# Fitting a minibinder to a PPC domain

A surface that mixes aromatic rings with charged side chains poses an awkward problem. Covering the rings is generally favorable, but stripping water from the neighboring polar groups is costly unless they find new partners. A 64-residue minibinder faces that problem on a PPC domain-containing protein from Holophagaceae.

Target sequence: MEKVWSRECVTGRRFILKIQPGARIVPTLLDFCSAQNITFASMVSGIGSVRDVEFKDIQTGAHLPLTEPRTRKHRVEGPLEMLGLSGNIAPGADKKLGTQFYILASKAGGEVVGGALVDAEVFATCEIVLAEYLVTGIERYHSASSGVDTLFFEER

Starting binder: GMEIVKAFTESGRLVPNISESDFADEQIQKMEDALREYGKKHPVVAVDVVDKKGNPLHVLVREA

Here is the predicted structure of the unmutated complex.
Amino acid sequence: MEKVWSRECVTGRRFILKIQPGARIVPTLLDFCSAQNITFASMVSGIGSVRDVEFKDIQTGAHLPLTEPRTRKHRVEGPLEMLGLSGNIAPGADKKLGTQFYILASKAGGEVVGGALVDAEVFATCEIVLAEYLVTGIERYHSASSGVDTLFFEER
Amino acid sequence: GMEIVKAFTESGRLVPNISESDFADEQIQKMEDALREYGKKHPVVAVDVVDKKGNPLHVLVREA
Repeated sequence: MEKVWSRECVTGRRFILKIQPGARIVPTLLDFCSAQNITFASMVSGIGSVRDVEFKDIQTGAHLPLTEPRTRKHRVEGPLEMLGLSGNIAPGADKKLGTQFYILASKAGGEVVGGALVDAEVFATCEIVLAEYLVTGIERYHSASSGVDTLFFEER
Repeated sequence: GMEIVKAFTESGRLVPNISESDFADEQIQKMEDALREYGKKHPVVAVDVVDKKGNPLHVLVREA
């Protein structure tokens, strides 16, 4: 069994963004990428502050597939410092772009929470750097065995 | 019904010319069950199956 799937990529553009207070991060980034004709991008960095943060985590004792109730969705009203946002933006079924992001955010007193990002609203500011990759044949699909959306590598 | 869209080997390589005839009935049922369970939320579902030659594959399926 091959342990690593890989594709060498040519770098594309870099984008520095600020998302305005009140905007929701996931749909705003998807709209931006669509407008720029980005087909694959990675989150180089994402910092700022957020509220109404929804994320999923893996429950203790979970086994595959990672579906409910083995994962739970959490909502934290905030505001929180967004310490990091990671992940990528990739096409899926019918070339429709989707995000796979993970958030780290701190509460008052410094407790850090996070997980697989569902969405969040920008509180004061949200500063993001995206790296575009010029690549084909990498798409994200829902895997029944794992219960998550994951990348599949297609050759022509 | 069910449509096989694509398939990948366990190493991630696209399998050309894949069809339902490459799979035993139990594997087809596994694909149909996965689509029944997940297809309302996910337009395409990847299912881990084994072809008639014994090769493990990731097969993408959708509602026809």

Every structure and outcome here is computed, with nothing measured at the bench. Each variant is compared with the parent, meaning the best design so far, and all edits are to the binder.

## 1. Ala46Leu

Ala46 sits in the binder's second strand, with no contacts to read because the starting design cannot be reliably placed on the target. Does Ala46Leu strengthen or weaken the modelled complex?

It does neither. The placement stays uncertain, and the edit is dropped.

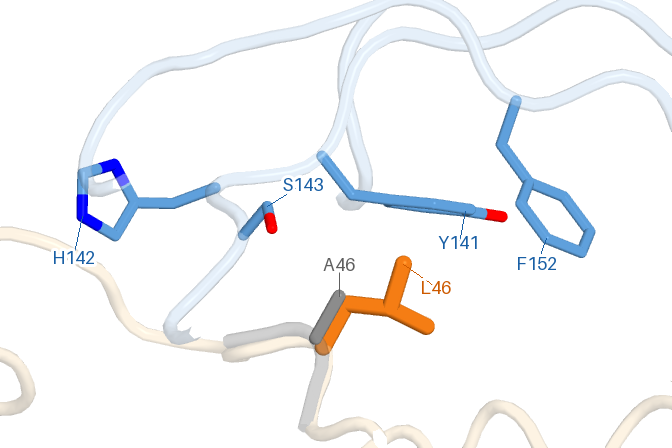
Ala46Leu, with the old side chain gray, the new one orange, and target residues Tyr141, His142, Ser143 and Phe152 blue. Throughout, dashed lines are the polar contacts of just the one model drawn; the text goes by what most predictions agree on, which may be fewer bonds.

## 2. Gly12Val

Gly12 lies in a binder loop, also without known partners. What should we expect from Gly12Val?

Binding is likely impaired. A branched side chain may restrict the loop, but there is no dependable complex to check that against. The parent stays.

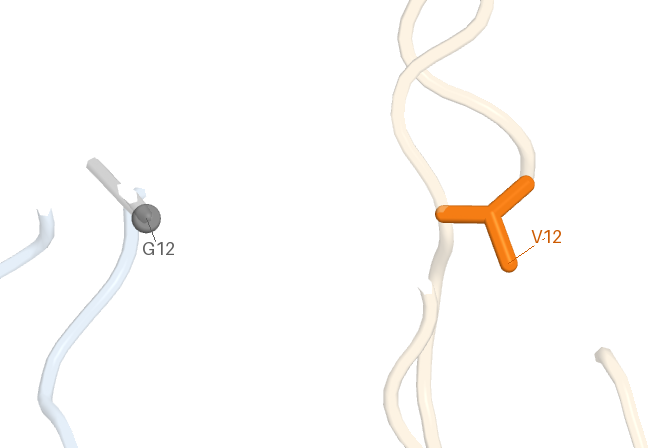
Gly12Val, with the parent laid onto the variant's pose and no target residue close enough to draw.

## 3. Phe8Leu/Glu10Gln

Neither Phe8, in the binder's first strand, nor Glu10, in the following loop, has assignable contacts. What is the net effect of Phe8Leu/Glu10Gln?

A predicted loss in binding, so both are discarded. The binder still has no settled position, and neither edit can be blamed individually.

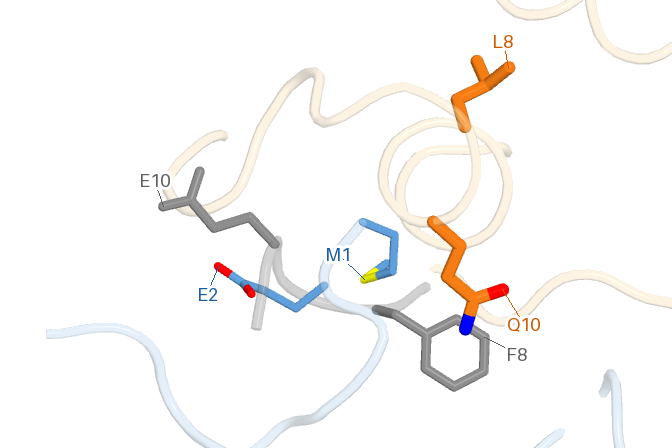
Phe8Leu/Glu10Gln near target Met1 and Glu2, with the parent laid onto the variant's pose.

## 4. Gly12Arg

Gly12Arg puts a long, positive side chain on the loop glycine, which still has no defined partner. Do we lose affinity?

No, we are predicted to gain it, and this variant becomes the parent. The binder now docks convincingly. Its Arg12 forms salt bridges with target Glu2 and Glu155 and rests against Trp5, Phe153, Glu154 and Glu155. It also hydrogen bonds to the backbone of target Ser6 and pairs backbone to backbone with Glu155.

Arginine probably suits this patch because it can reach acids while lying along aromatic rings. Short, uncharged valine offers no such combination.

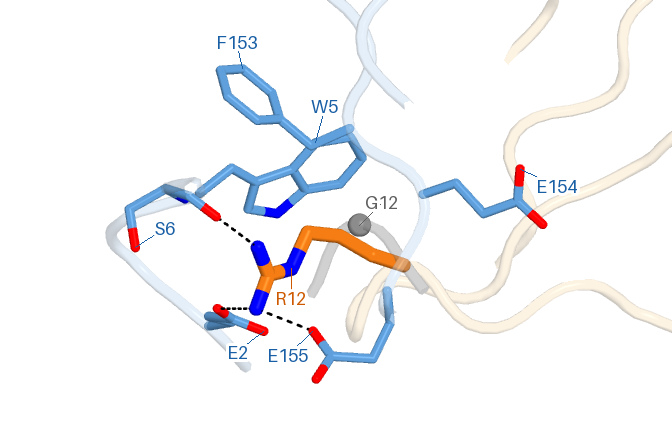
Gly12Arg among target Glu2, Trp5, Ser6, Phe153, Glu154 and Glu155.

## 5. Arg13His

Next along the binder loop, Arg13 only grazes target Glu155. What is the verdict on Arg13His?

Strongly detrimental in the prediction. The complex loses its defined arrangement, which so faint a contact does not explain. The parent stands.

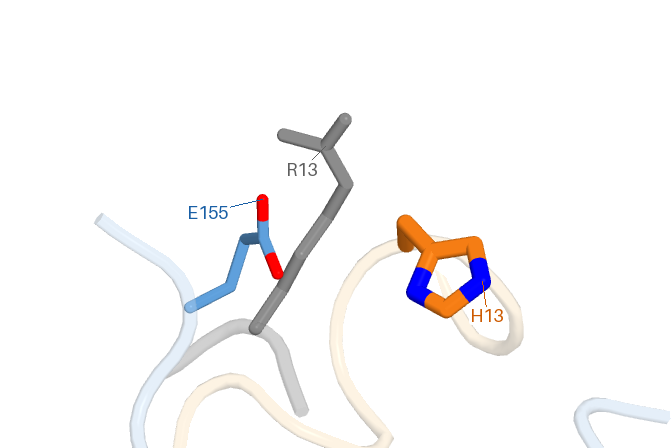
Arg13His beside target Glu155, with the variant laid onto the parent's pose.

## 6. Ala46Leu

Binder Ala46 now touches target Phe152 and makes backbone hydrogen bonds with His142 and Ala144. Is Ala46Leu an edit we would regret ordering?

Probably, since predicted binding gets far worse. No reliable docking remains, suggesting that this parent does not accommodate the extra bulk. The edit is set aside.

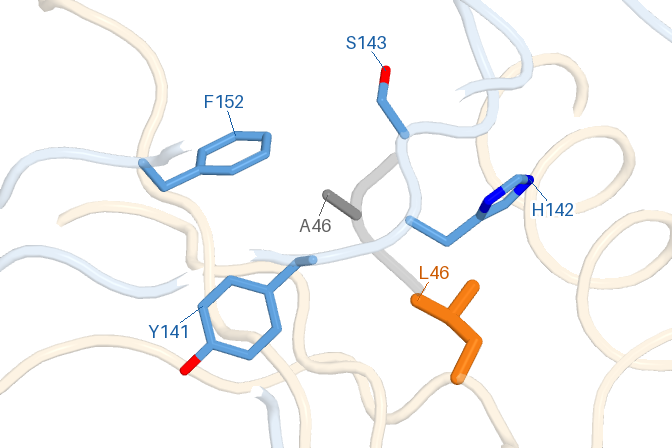
Ala46Leu laid onto the parent's pose, near target Tyr141, His142, Ser143 and Phe152.

## 7. Arg13His/Glu37Ile

Binder Arg13 brushes target Glu155, while Glu37, in the binder's helix, has no consistent target contact. Does Arg13His/Glu37Ile strengthen or weaken the complex?

It strengthens the modelled complex, and both edits are carried forward. His13 settles against target Glu155, while Ile37 finds no steady partner.

Because Arg13His alone does badly on the same parent, Glu37Ile appears to make the difference, at least alongside histidine. The contacts do not say why, though removing a negative charge might help near an acidic surface.

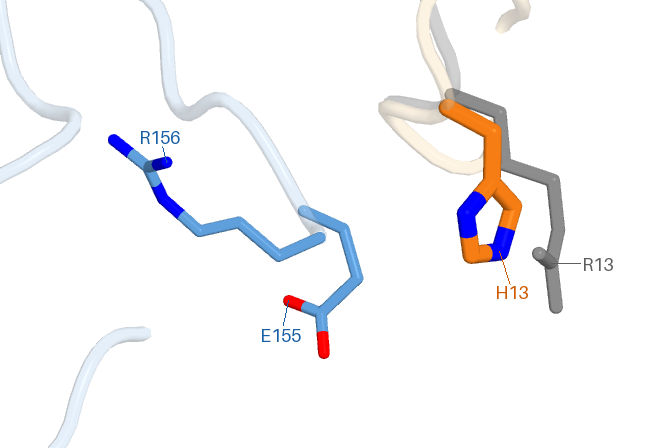
Arg13His beside target Glu155 and Arg156.

## 8. Phe8Val

In the binder's first strand, Phe8 just reaches target Phe153. How is Phe8Val expected to compare with the parent?

Binding is likely impaired, and the docking becomes uncertain. The large ring may support the interface more than its light contact suggests. Phenylalanine stays.

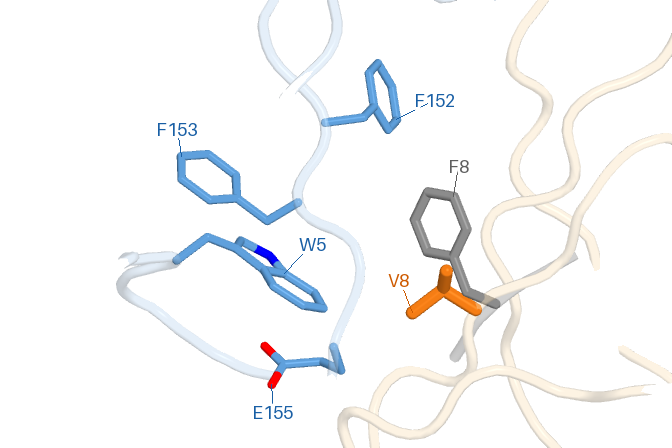
Phe8Val near target Trp5, Phe152, Phe153 and Glu155.

## 9. Asp48Glu

Asp48, in the binder's second strand, hydrogen bonds to target Ser145. What is the net effect of Asp48Glu?

A large loss in computed binding, with no trustworthy placement left. Glutamate keeps the charge but adds a methylene group, so the problem is plausibly geometric. Aspartate is retained.

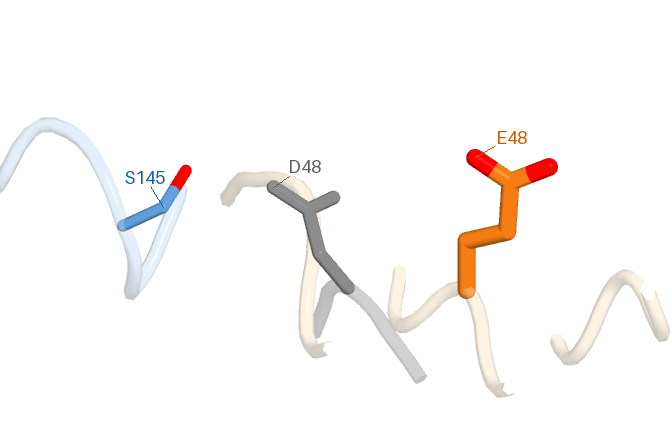
Asp48Glu beside target Ser145, with the variant laid onto the parent's pose.

## 10. Tyr38Arg

From the binder's helix, Tyr38 leans on target Thr67, His142 and Ala144. If we make Tyr38Arg, do we lose affinity?

Yes, predicted affinity falls. Arg38 touches and hydrogen bonds to His142 but gives up Thr67 and Ala144. A broad ring seems to cover this patch better than a flexible chain, and the parent keeps it.

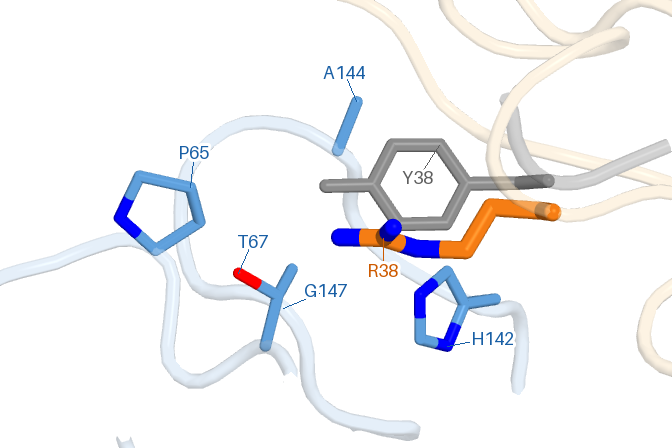
Tyr38Arg among target Pro65, Thr67, His142, Ala144 and Gly147.

## 11. Ala46Leu

In a parent that now carries His13 and Ile37, Ala46 still meets target Phe152 and pairs with the backbone of His142 and Ala144. What is the verdict on Ala46Leu here?

Highly beneficial, as modelled, and the variant becomes the parent. Leu46 keeps those contacts and adds target Tyr141, plausibly burying more aromatic surface.

Other contacts shift too. Binder Arg12 gains target Phe152 and trades its hydrogen bond to the Ser6 backbone for one to that of Phe153, while binder Tyr38 bonds to the backbone of target Ala144. Binder Lys6 loses its salt bridge to target Glu154, and binder Val44 leaves Tyr141.

The same edit has thus been neutral, harmful and helpful. Its benefit appears to depend on Arg13His/Glu37Ile, for reasons the contacts do not reveal.

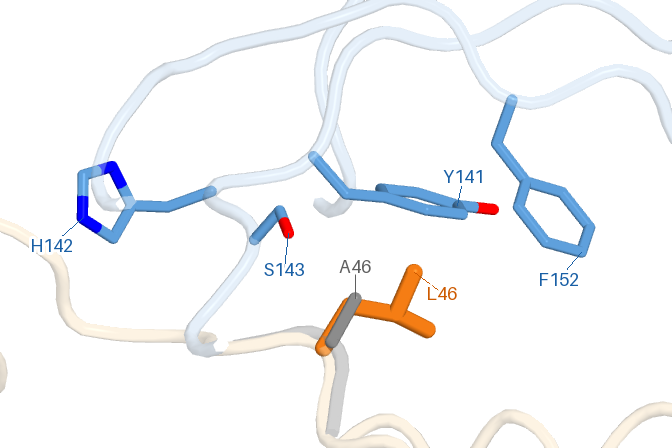
Ala46Leu near target Tyr141, His142, Ser143 and Phe152.

## 12. Glu26Lys/Asn55Gln

Glu26 in the binder's helix and Asn55 in its third strand make no lasting target contact. Would we regret ordering Glu26Lys/Asn55Gln?

Probably, as expected binding gets far worse. The binder can no longer be placed with confidence, and the pair is rejected without telling us which edit is responsible.

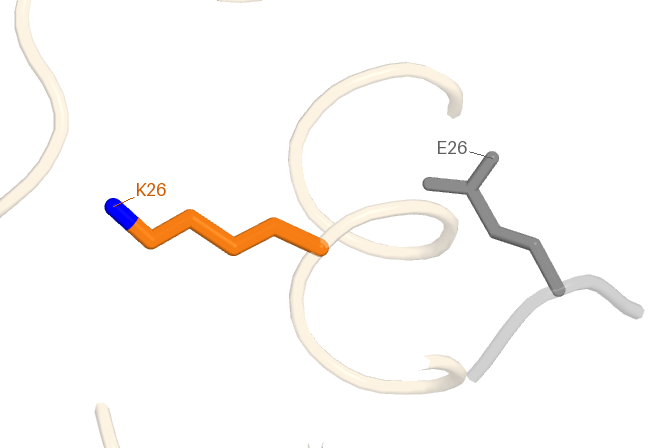
Glu26Lys in the double variant, laid onto the parent's pose, with no target residue close enough to draw.

## 13. Glu26Lys

Glu26Lys alone reverses the charge at that helix position, which has no regular target partner. Does it strengthen or weaken the complex?

It greatly weakens the predicted complex, again leaving the docking unresolved, and is dropped. This edit is therefore damaging without Asn55Gln. No interface contact explains it, though charge interactions within the binder could be involved.

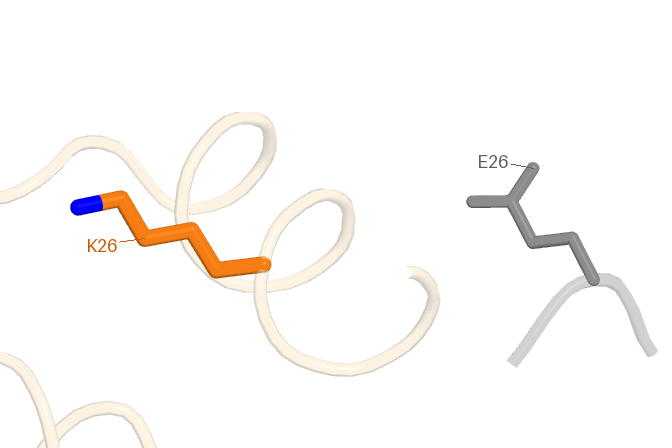
Glu26Lys laid onto the parent's pose, with no target residue within drawing range.

## 14. Glu10Asp

Binder loop residue Glu10 skims target Met1. What is the expected outcome of Glu10Asp?

Binding is likely comparable, so the parent stays. The shorter acid has no persistent contact, suggesting that touching Met1 contributes little.

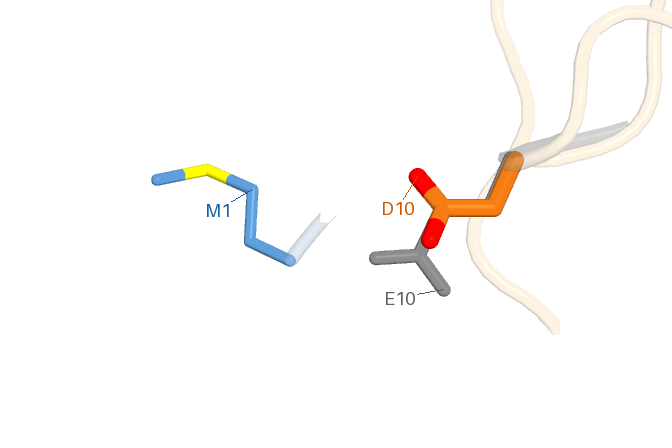
Glu10Asp near target Met1.

## 15. Ser19Thr

Ser19 occupies a binder loop and does not steadily engage the target. What is the net effect of Ser19Thr?

Essentially none is predicted. Threonine does not engage it either, so the added methyl presumably has little to gain or disturb. The parent is unchanged.

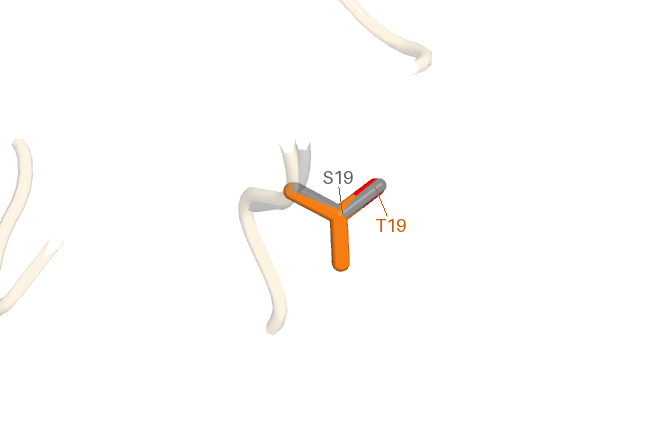
Ser19Thr, with no target residue near enough to draw.

## 16. Arg12Gly

Binder Arg12 bridges target Glu2 and Glu155, lies against Trp5, Phe152 and Phe153, and hydrogen bonds to the target backbone. If we make Arg12Gly, do we lose affinity?

Yes, computed affinity falls sharply, and no dependable complex remains. The other accepted edits apparently cannot hold the interface without this side chain, so arginine stays.

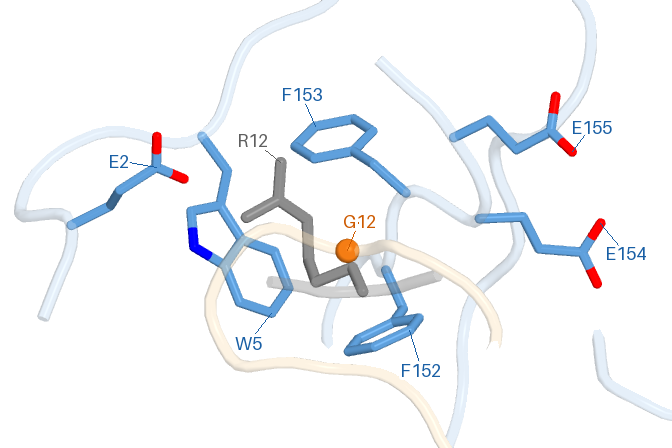
Arg12Gly among target Glu2, Trp5, Phe152, Phe153, Glu154 and Glu155.

## What this target wants

The best design carries Gly12Arg/Arg13His/Glu37Ile/Ala46Leu. It has a confidently modelled interface and is predicted to bind far better than the start.

Final binder: GMEIVKAFTESRHLVPNISESDFADEQIQKMEDALRIYGKKHPVVLVDVVDKKGNPLHVLVREA

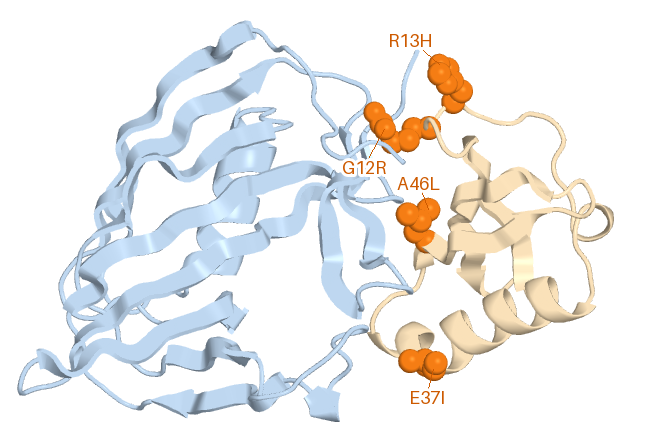
The whole final complex, with the target pale blue, the binder pale orange and side chains that differ from the start as orange spheres.

The predictions favor a long, positive arginine at binder position 12, where the target's acids and aromatic rings meet. They favor a hydrophobic leucine at 46, covering target Tyr141 and Phe152 while its backbone pairs with His142 and Ala144, though that gain appears only with His13 and Ile37 in the binder. They also prefer aromatic rings at binder positions 38 and 8, the latter finally resting on target Phe152 and Glu154, and the shorter acid at 48.

They disfavor glycine or valine at 12, valine at 8, arginine at 38, glutamate at 48, lysine at 26, and histidine at 13 without Ile37. Conservative edits at 10 and 19 look tolerable. Each preference belongs to the parent in which it is tested, so an edit can be worth retrying once the rest of the binder changes.